# Antibody variants against a HigA family antidote protein

The target is a HigA family addiction module antidote protein from Acidobacteriaceae.

Target sequence: MPIYNPAHPGLVLKDALEGANMTVTQFAGHIGVSRVTLSRVVNCRAGVTPEMSIKISQAFGQPSGDLWFKMQNAYDFWQASHKKQKPVRPLKLKVAA

Starting antibody Fv, with heavy (H:) and light (L:) chains each numbered sequentially: VH: QVQLQESGPGLVKPSETLSLTCTVSGFSVTSADPHWVRQAPGKGLEWLGVIFKLGATFYNTPFTSRLTISVDTSKNQFSLKLSSVTAADTAVYYCARADKGAFDHWGQGTLVTVSS VL: EIVLTQSPDFQSVTPKEKVTITCRASQSVEDYLHWYQQKPDQSPKLLIKHATTLTSGIPSRFSGSGSGTDFTLTINSLEAEDAATYYCQQNYEDLVTFGQGTKLEIK

Computed backbone of the complex, before any changes:
């Protein structure tokens, strides 16, 4: 298998919901968010916010609320680092006398 | 063909961490949802948690602060760590594979005794 | 939390008799209910999956029925080797719970 970039946390959540035998509608109701909001995350159309990360972690019995947010950060950074961007020239610091 | 086998120390001191490994053959840990289940002597089955195929974990409520399940894909193994153990954690520990939510394959089980 | 309550906790049975064990869920689990047999000092063994589907290699005297909240495991003509503890298990919501078990012994 090829080495992949970090998976979008929406894919990880979709996989977990399938394994837990839960629909997007059921899980959205469980964590108190709209189905549309959660559907966008699961379909990788929106990222996991810190607030969403806390809710998902509580539902899954995870001891830290930041797991899903860290996954989002890893995904976003990999995406950014593999896009073409204009390089930024380093600052030239002047030594004070 | 499909096999799961638990390994680890059979004796753990109170307040320490119980650590077990399940070695899997006949399937990849990344193609299934591995679970841990335990059974105290003379008691019923108690589900501990799961690690899903893409790495998310879900832990049974009593264990959320003490349980860690992880996978090592290069060794085709998954692991359990249960911290701050007491005598109540003495049990036979099983690893199991779920197929659509039914546990169709179980390890042989390993007894872990927490002794003060 | 979905609680599974089995009945009876214990039953002493005569070979060749029909035996029924029930499992009641505290809320509907649809057909996401499974049955296991566990003999002393052995791992559990899957008997019935998804309420009614007999697992390959399990004798046809075992059958499962029910849906929603009320489920039954039936052994139509009990054999001596069927002395064991039986568990139901659900995976509908709240991931996984087991019933408390039903122990069958031979008279």
């Amino acid at each position: 298998m090829p080495i992949y970039n970090p998976a979008h946390p929406g894919l990880v959540l979709k996989d977990a919901l399938e394994g837990a035998n839960m629909t997007v509608t059921q899980f959205a109701g469980h964590i108190g968010v709209s189905r549309v909001t959660l559907s966008r995350v699961v379909n990788c159309r929106a990222g996991v916010t810190p607030e969403m990360s806390i809710k998902i972690s509580q539902a899954f019995g995870q001891p830290s609320g930041d797991l899903w947010f860290k996954m989002q950060n890893a995904y976003d950074f990999w995406q950014a680092s593999h896009k073409k961007q204009k390089p930024v020239r380093p600052l030239k610091l002047k030594v004070a006398a | 063909q499909v096999q799961l086998q638990e390994s680890g120390p059979g004796l753990v001191k109170p307040s320490e961490t119980l650590s077990l490994t399940c070695t899997v053959s006949g399937f990849s840990v990344t193609s299934a949802d591995p679970h841990w289940v335990r059974q105290a002597p003379g008691k019923g089955l108690e589900w501990l948690g799961v690690i899903f195929k893409l790495g998310a974990t879900f832990y049974n409520t009593p264990f959320t602060s003490r349980l860690t399940i992880s996978v090592d894909t290069s060794k085709n193994q998954f692991s359990l760590k249960l911290s701050s153990v007491t005598a109540a954690d003495t049990a036979v520990y099983y690893c199991a594979r779920a197929d659509k939510g039914a546990f169709d394959h179980w390890g042989q089980g390993t007894l872990v005794t927490v002794s003060s | 939390e979905i609680v599974l309550t089995q009945s009876p906790d214990f039953q002493s049975v005569t070979p060749k008799e029909k035996v029924t064990i029930t499992c009641r869920a505290s809320q509907s689990v649809e057909d996401y209910l499974h049955w296991y047999q566990q003999k002393p000092d052995q791992s559990p063994k899957l008997l019935i999956k998804h309420a009614t589907t007999l697992t390959s290699g399990i004798p046809s005297r075992f059958s499962g029925s029910g849906s929603g909240t009320d489920f039954t495991l039936t052994i139509n003509s009990l054999e001596a080797e069927d002395a064991a503890t039986y568990y139901c298990q659900q995976n509908y919501e709240d991931l996984v719970t087991f019933g408390q078990g039903t122990k069958l012994e031979i008279k």

All structures and effects on binding here are computed rather than measured, reflecting how a structure prediction model rates each interface.

## The CDR-H2 surface and neighboring CDR-L3

What does H:F52H do to the starting design?

Predicted affinity decreases sharply. H:F52, in CDR-H2, lies against the target's A16, G19 and A20, while the histidine variant cannot be placed reliably. These small helical residues offer a nonpolar surface, which probably suits a phenyl ring better than a polar imidazole.

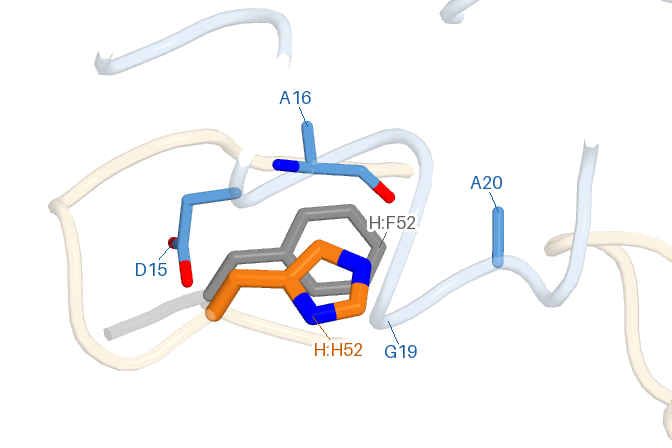
H:F52H is overlaid on the earlier pose, with the old side chain gray, the new one orange, and target residues D15, A16, G19 and A20 blue. Throughout, dashed lines are the polar contacts of just the one model drawn; only those that persist from model to model count as bonds in the text.

How does H:F58Q compare with the start?

It is far inferior by the score. H:F58 packs against the target's F60, and with glutamine there the model settles on no dependable complex. A polar amide is plausibly a poor partner for that hydrophobic ring.

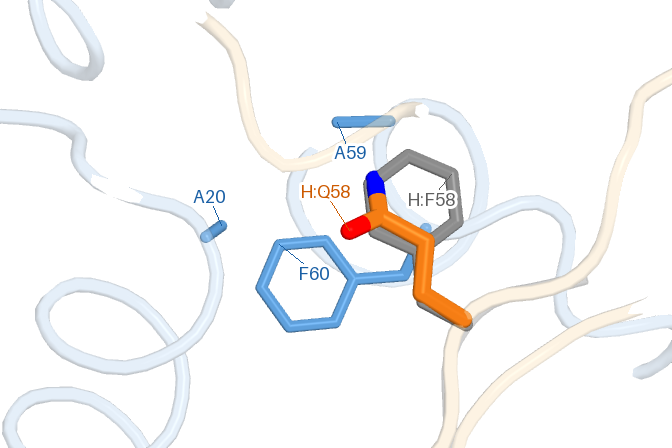
H:F58Q is laid onto the earlier pose beside target residues A20, A59 and F60.

What follows from H:T57N + H:F58V?

Predicted binding is greatly reduced. In the start, H:T57 makes a backbone hydrogen bond to the target's Q62, next to the contact between H:F58 and target F60. The variant's arrangement is uncertain. Valine may be too short to cover the ring well, but this pair does not separate the two effects.

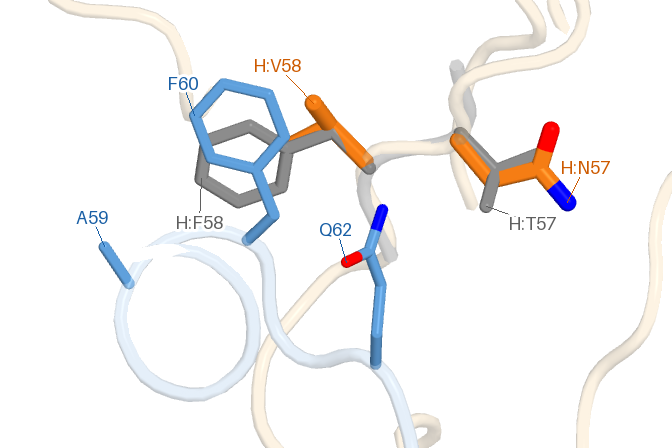
H:T57N + H:F58V is superimposed on the earlier pose near target residues A59, F60 and Q62.

How does H:F58L + H:Y59F fare?

Predicted affinity falls steeply, and the start remains the current lead. The original residues both engage the target's F60, H:F58 by packing and H:Y59 by a hydrogen bond between backbones. The variant gives up an aromatic ring and a hydroxyl, and without a trustworthy structure neither loss can be singled out.

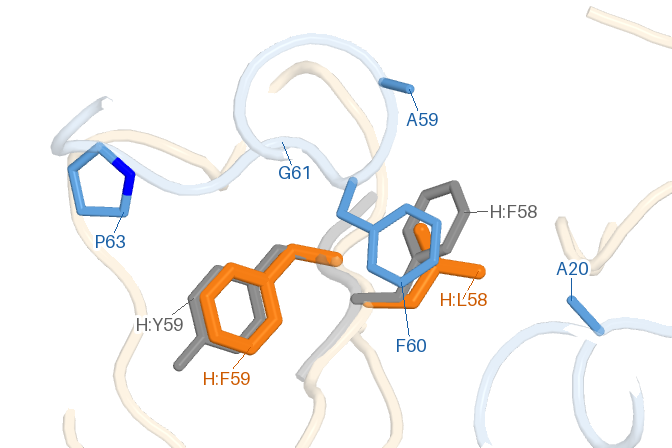
H:F58L + H:Y59F appears on the earlier pose with target residues A20, A59, F60, G61 and P63.

What is the effect of H:L54S + L:E93D?

Predicted binding is much reduced. H:L54 rests on the target's L11, V12 and D15 and makes a backbone hydrogen bond to D15, while L:E93 in CDR-L3 hydrogen-bonds to target Q26. No clear binding mode emerges for the variant. Both side chains become shorter, so lost hydrophobic packing, lost reach or both could be responsible.

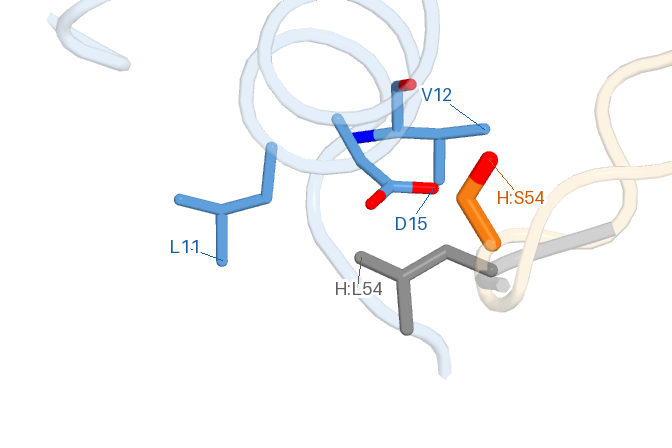
H:L54S is overlaid on the earlier pose next to target residues L11, V12 and D15.

What happens with H:A56I?

Predicted affinity increases, and this variant becomes the current lead. Alanine at this CDR-H2 position packs only against the target's W68, whereas isoleucine also reaches V12, A16 and F60. The larger side chain appears to fill a hydrophobic hollow between target helices.

Some contacts disappear: the backbone hydrogen bonds from H:T57 to target Q62 and from H:Y59 to target F60, and the packing of framework residue H:T64 against target G61. The added nonpolar burial seems to outweigh them.

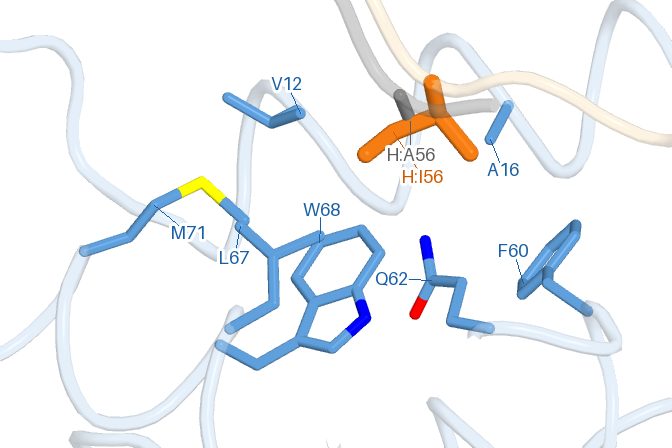
H:A56I is shown among target residues V12, A16, F60, Q62, L67, W68 and M71.

With H:I56 carried forward, what does H:L54F + H:I56Y do?

The pair is far inferior to the current lead by the score. In the lead, H:L54 covers the target's V12 and D15, and H:I56 occupies the adjoining hollow. The variant has no reliable placement. Two aromatic rings may crowd this area, though either alone could be the cause.

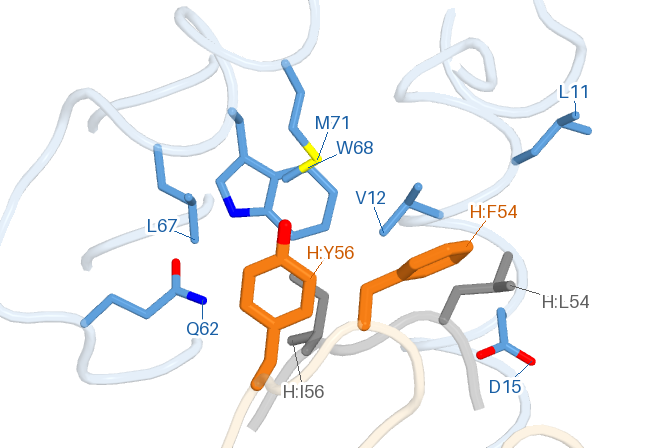
H:L54F + H:I56Y is shown with target residues L11, V12, D15, Q62, L67, W68 and M71.

## Around target Q26 and F60

How does the current lead respond to L:E93S?

Its predicted affinity drops heavily. L:E93 only grazes the target's Q26 in this lead, and the serine variant yields no dependable structure. So slight a contact does not explain so large a loss.

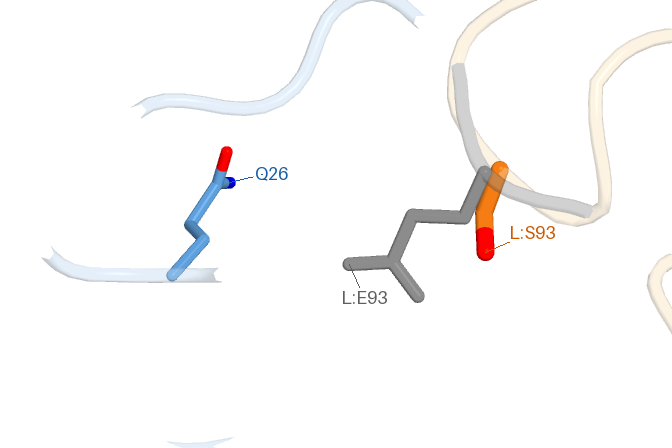
L:E93S is laid onto the earlier pose beside target Q26.

What comes of H:T57Y?

Predicted binding is strongly reduced. H:T57 now makes only marginal contact with the target's F60, and the position of the tyrosine is unresolved. Replacing a small, beta-branched residue with a large ring might disturb CDR-H2, but the contacts do not establish that.

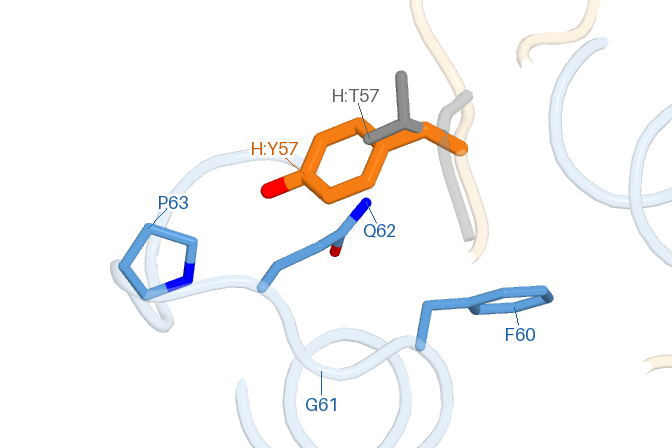
H:T57Y is superimposed on the earlier pose near target residues F60, G61, Q62 and P63.

Where does H:F58V stand on its own?

It stands far below the current lead by the score. Valine still packs against the target's F60, as phenylalanine does, so keeping that contact is not enough. The shorter side chain probably covers less of the ring.

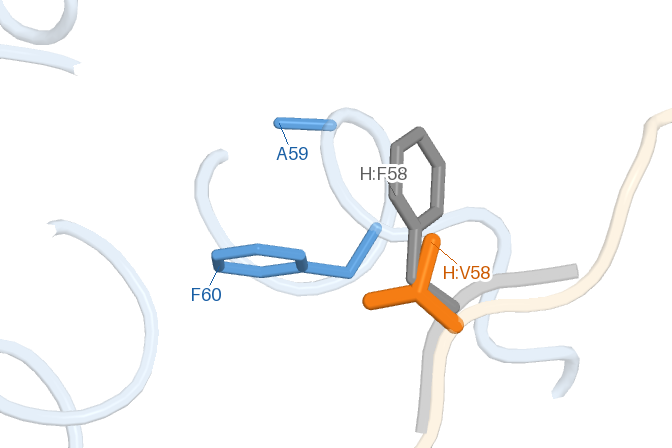
H:F58V is shown beside target residues A59 and F60.

What does H:F58Y do at the same position?

Predicted affinity decreases greatly. Tyrosine retains the ring that meets the target's F60, yet the model cannot place this variant with confidence. The added hydroxyl may be hard to accommodate in nonpolar surroundings, consistent with the result for glutamine.

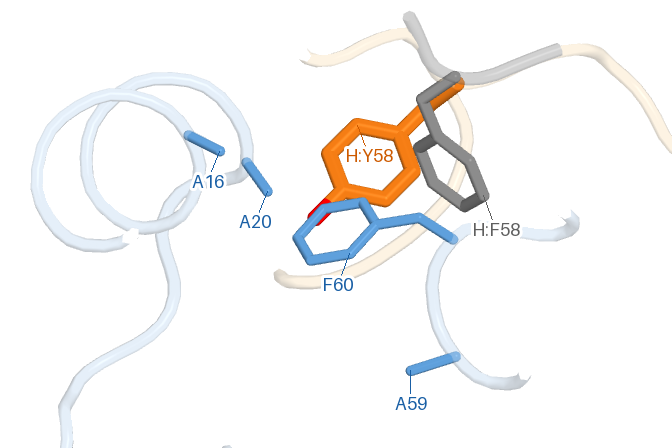
H:F58Y appears on the earlier pose with target residues A16, A20, A59 and F60.

## Along the target from V12 to N21

How does H:L54K affect the design?

Predicted binding is reduced by a wide margin. Like leucine, lysine packs against the target's V12 and D15, and it forms a salt bridge with D15. The like-charge approach of H:D33 to that aspartate also disappears. However, the backbone hydrogen bonds to target D15 from both H:K53 and position H:54 are lost. The likely lesson is that a favorable charge pair cannot make up for a less well seated loop.

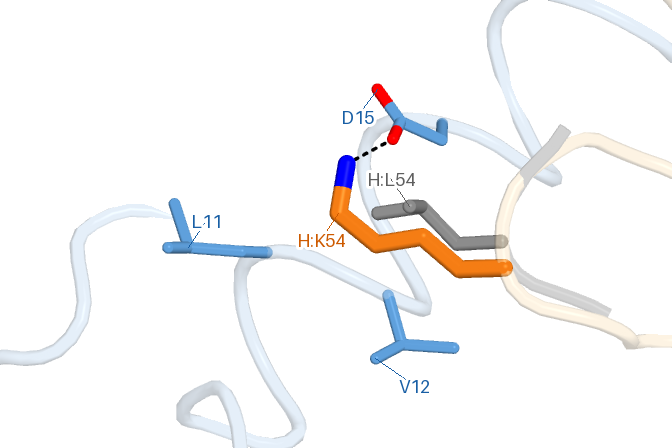
H:L54K is shown with target residues L11, V12 and D15.

What is the result of H:I56L?

The variant is much inferior by the score. H:I56 contacts the target's V12, A16, F60 and W68, while leucine gives no well-defined complex. The two are alike in size and hydrophobicity, which suggests that the position of the branch matters in this hollow.

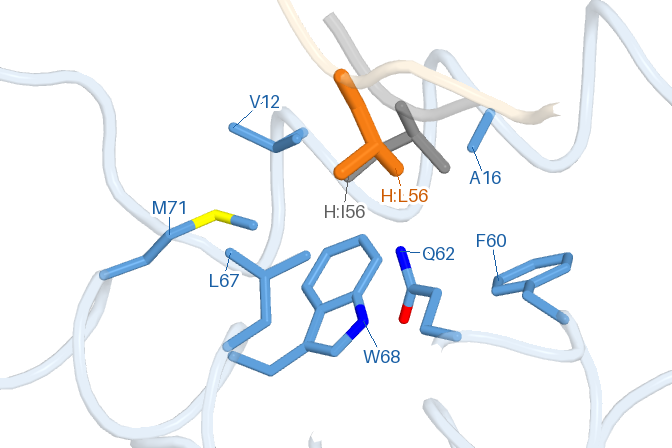
H:I56L is shown amid target residues V12, A16, F60, Q62, L67, W68 and M71.

How does L:Y32L compare with the current lead?

Predicted affinity is far lower. L:Y32, in CDR-L1, lies against N21 in a target loop, and the variant's contacts cannot be read reliably. A flat ring may support the asparagine's planar amide better than a branched aliphatic group can.

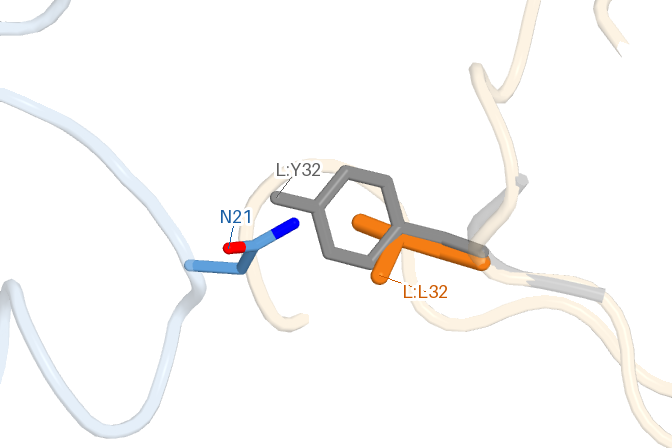
L:Y32L is overlaid on the earlier pose next to target N21.

What follows from H:L54N?

Predicted binding is severely reduced. Leucine packs against the target's V12 and D15 and has a backbone hydrogen bond to D15; with asparagine, the binding mode is uncertain. Asparagine is roughly similar in shape but polar, so the loss points to a need for nonpolar surface against target V12.

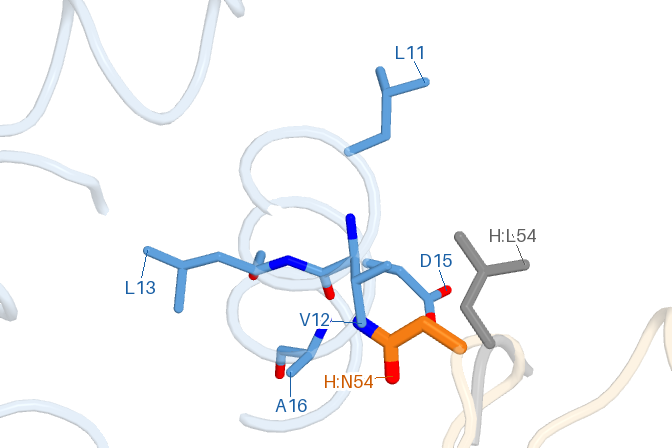
H:L54N is laid onto the earlier pose near target residues L11, V12, L13, D15 and A16.

How does H:I56Q fare?

Predicted affinity decreases steeply, leaving the H:A56I variant as the current lead. No reliable structure shows glutamine taking over isoleucine's contacts with the target's V12, A16, F60 and W68. Burying an amide among those side chains would probably cost hydrogen bonds to water with little in return.

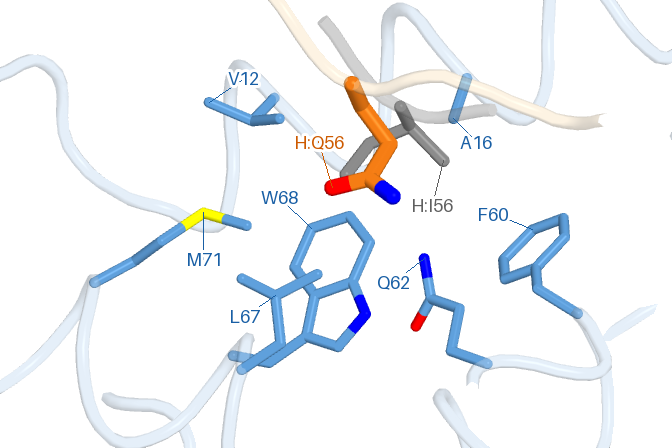
H:I56Q is shown with target residues V12, A16, F60, Q62, L67, W68 and M71.

## CDR-L3 and CDR-H2 around target A20

What happens with H:F58L + L:E93S?

Predicted binding is improved, and both mutations join H:I56 in the current lead. H:L58 only brushes the target's A20 and F60, where phenylalanine packs against F60. L:S93 trades glutamate's faint contact with target Q26 for light contacts with A20, N21 and M22. The clearer gains are next door: L:Y92 hydrogen-bonds to target Q26, and the backbone of L:D94 bonds to that of target A20.

Context matters here. L:E93S alone is far inferior by the score, as is H:F58L when paired with H:Y59F in the starting design. Together, the two smaller side chains may let CDR-L3 settle closer to the target. Leucine is favored over phenylalanine when L:S93 is present, but H:F58L is never tried alone.

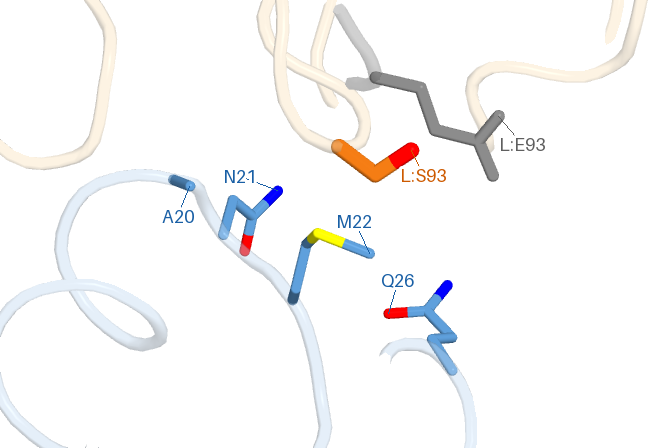
L:E93S is shown beside target residues A20, N21, M22 and Q26.

What does L:D94G do to this lead?

Predicted affinity increases, and the mutation is kept. Aspartate and glycine make the same backbone-to-backbone hydrogen bond with the target's A20, so that contact does not explain the gain. Glycine may let the loop bend with less strain, or it may help by removing a charge from the edge of the interface.

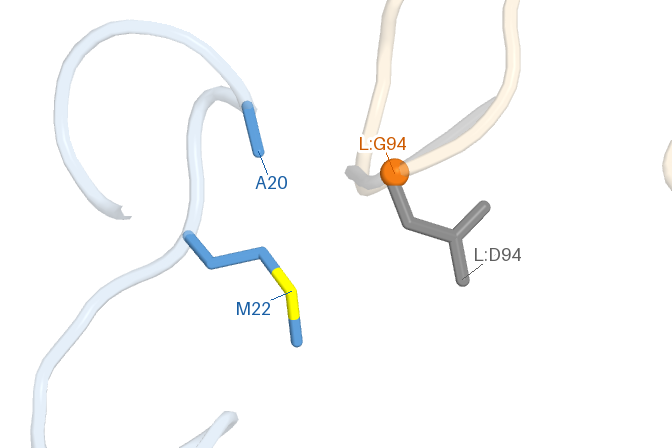
L:D94G is shown with target residues A20 and M22.

## The whole interface

The best design overall carries H:A56I + H:F58L + L:E93S + L:D94G. It is far superior to the start by the score, and its interface is modelled with confidence.

Final sequence: VH: QVQLQESGPGLVKPSETLSLTCTVSGFSVTSADPHWVRQAPGKGLEWLGVIFKLGITLYNTPFTSRLTISVDTSKNQFSLKLSSVTAADTAVYYCARADKGAFDHWGQGTLVTVSS VL: EIVLTQSPDFQSVTPKEKVTITCRASQSVEDYLHWYQQKPDQSPKLLIKHATTLTSGIPSRFSGSGSGTDFTLTINSLEAEDAATYYCQQNYSGLVTFGQGTKLEIK

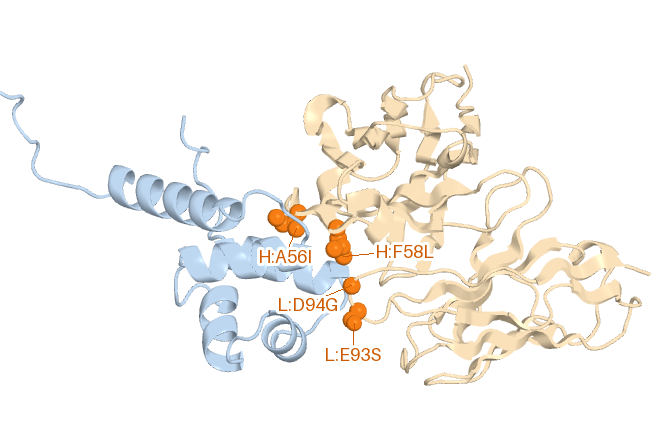
The whole final complex is shown with the target pale blue, the binder pale orange, and side chains that differ from the start as orange spheres.

The predictions favor a closely fitted hydrophobic face on CDR-H2. It has a phenyl ring at H:52 over target A16, G19 and A20, a leucine at H:54 against target V12 and D15, and an isoleucine at H:56 among target V12, A16, F60 and W68. Position H:58 meets target F60 with a sizeable nonpolar side chain: phenylalanine alongside L:E93, or leucine alongside L:S93.

The favored polar contacts involve the backbone. H:K53 and H:L54 bond to target D15, L:N91 and L:Y92 to target N21, and L:G94 to target A20. On the light chain, the predictions prefer an aromatic L:Y32 against target N21 and, in the company of H:L58, small residues at L:93 and L:94.

They disfavor polar or charged replacements on the hydrophobic face, even one that adds a salt bridge. They also argue against extra aromatic bulk along H:54 to H:57, valine at H:58, and treating leucine as interchangeable with isoleucine at H:56.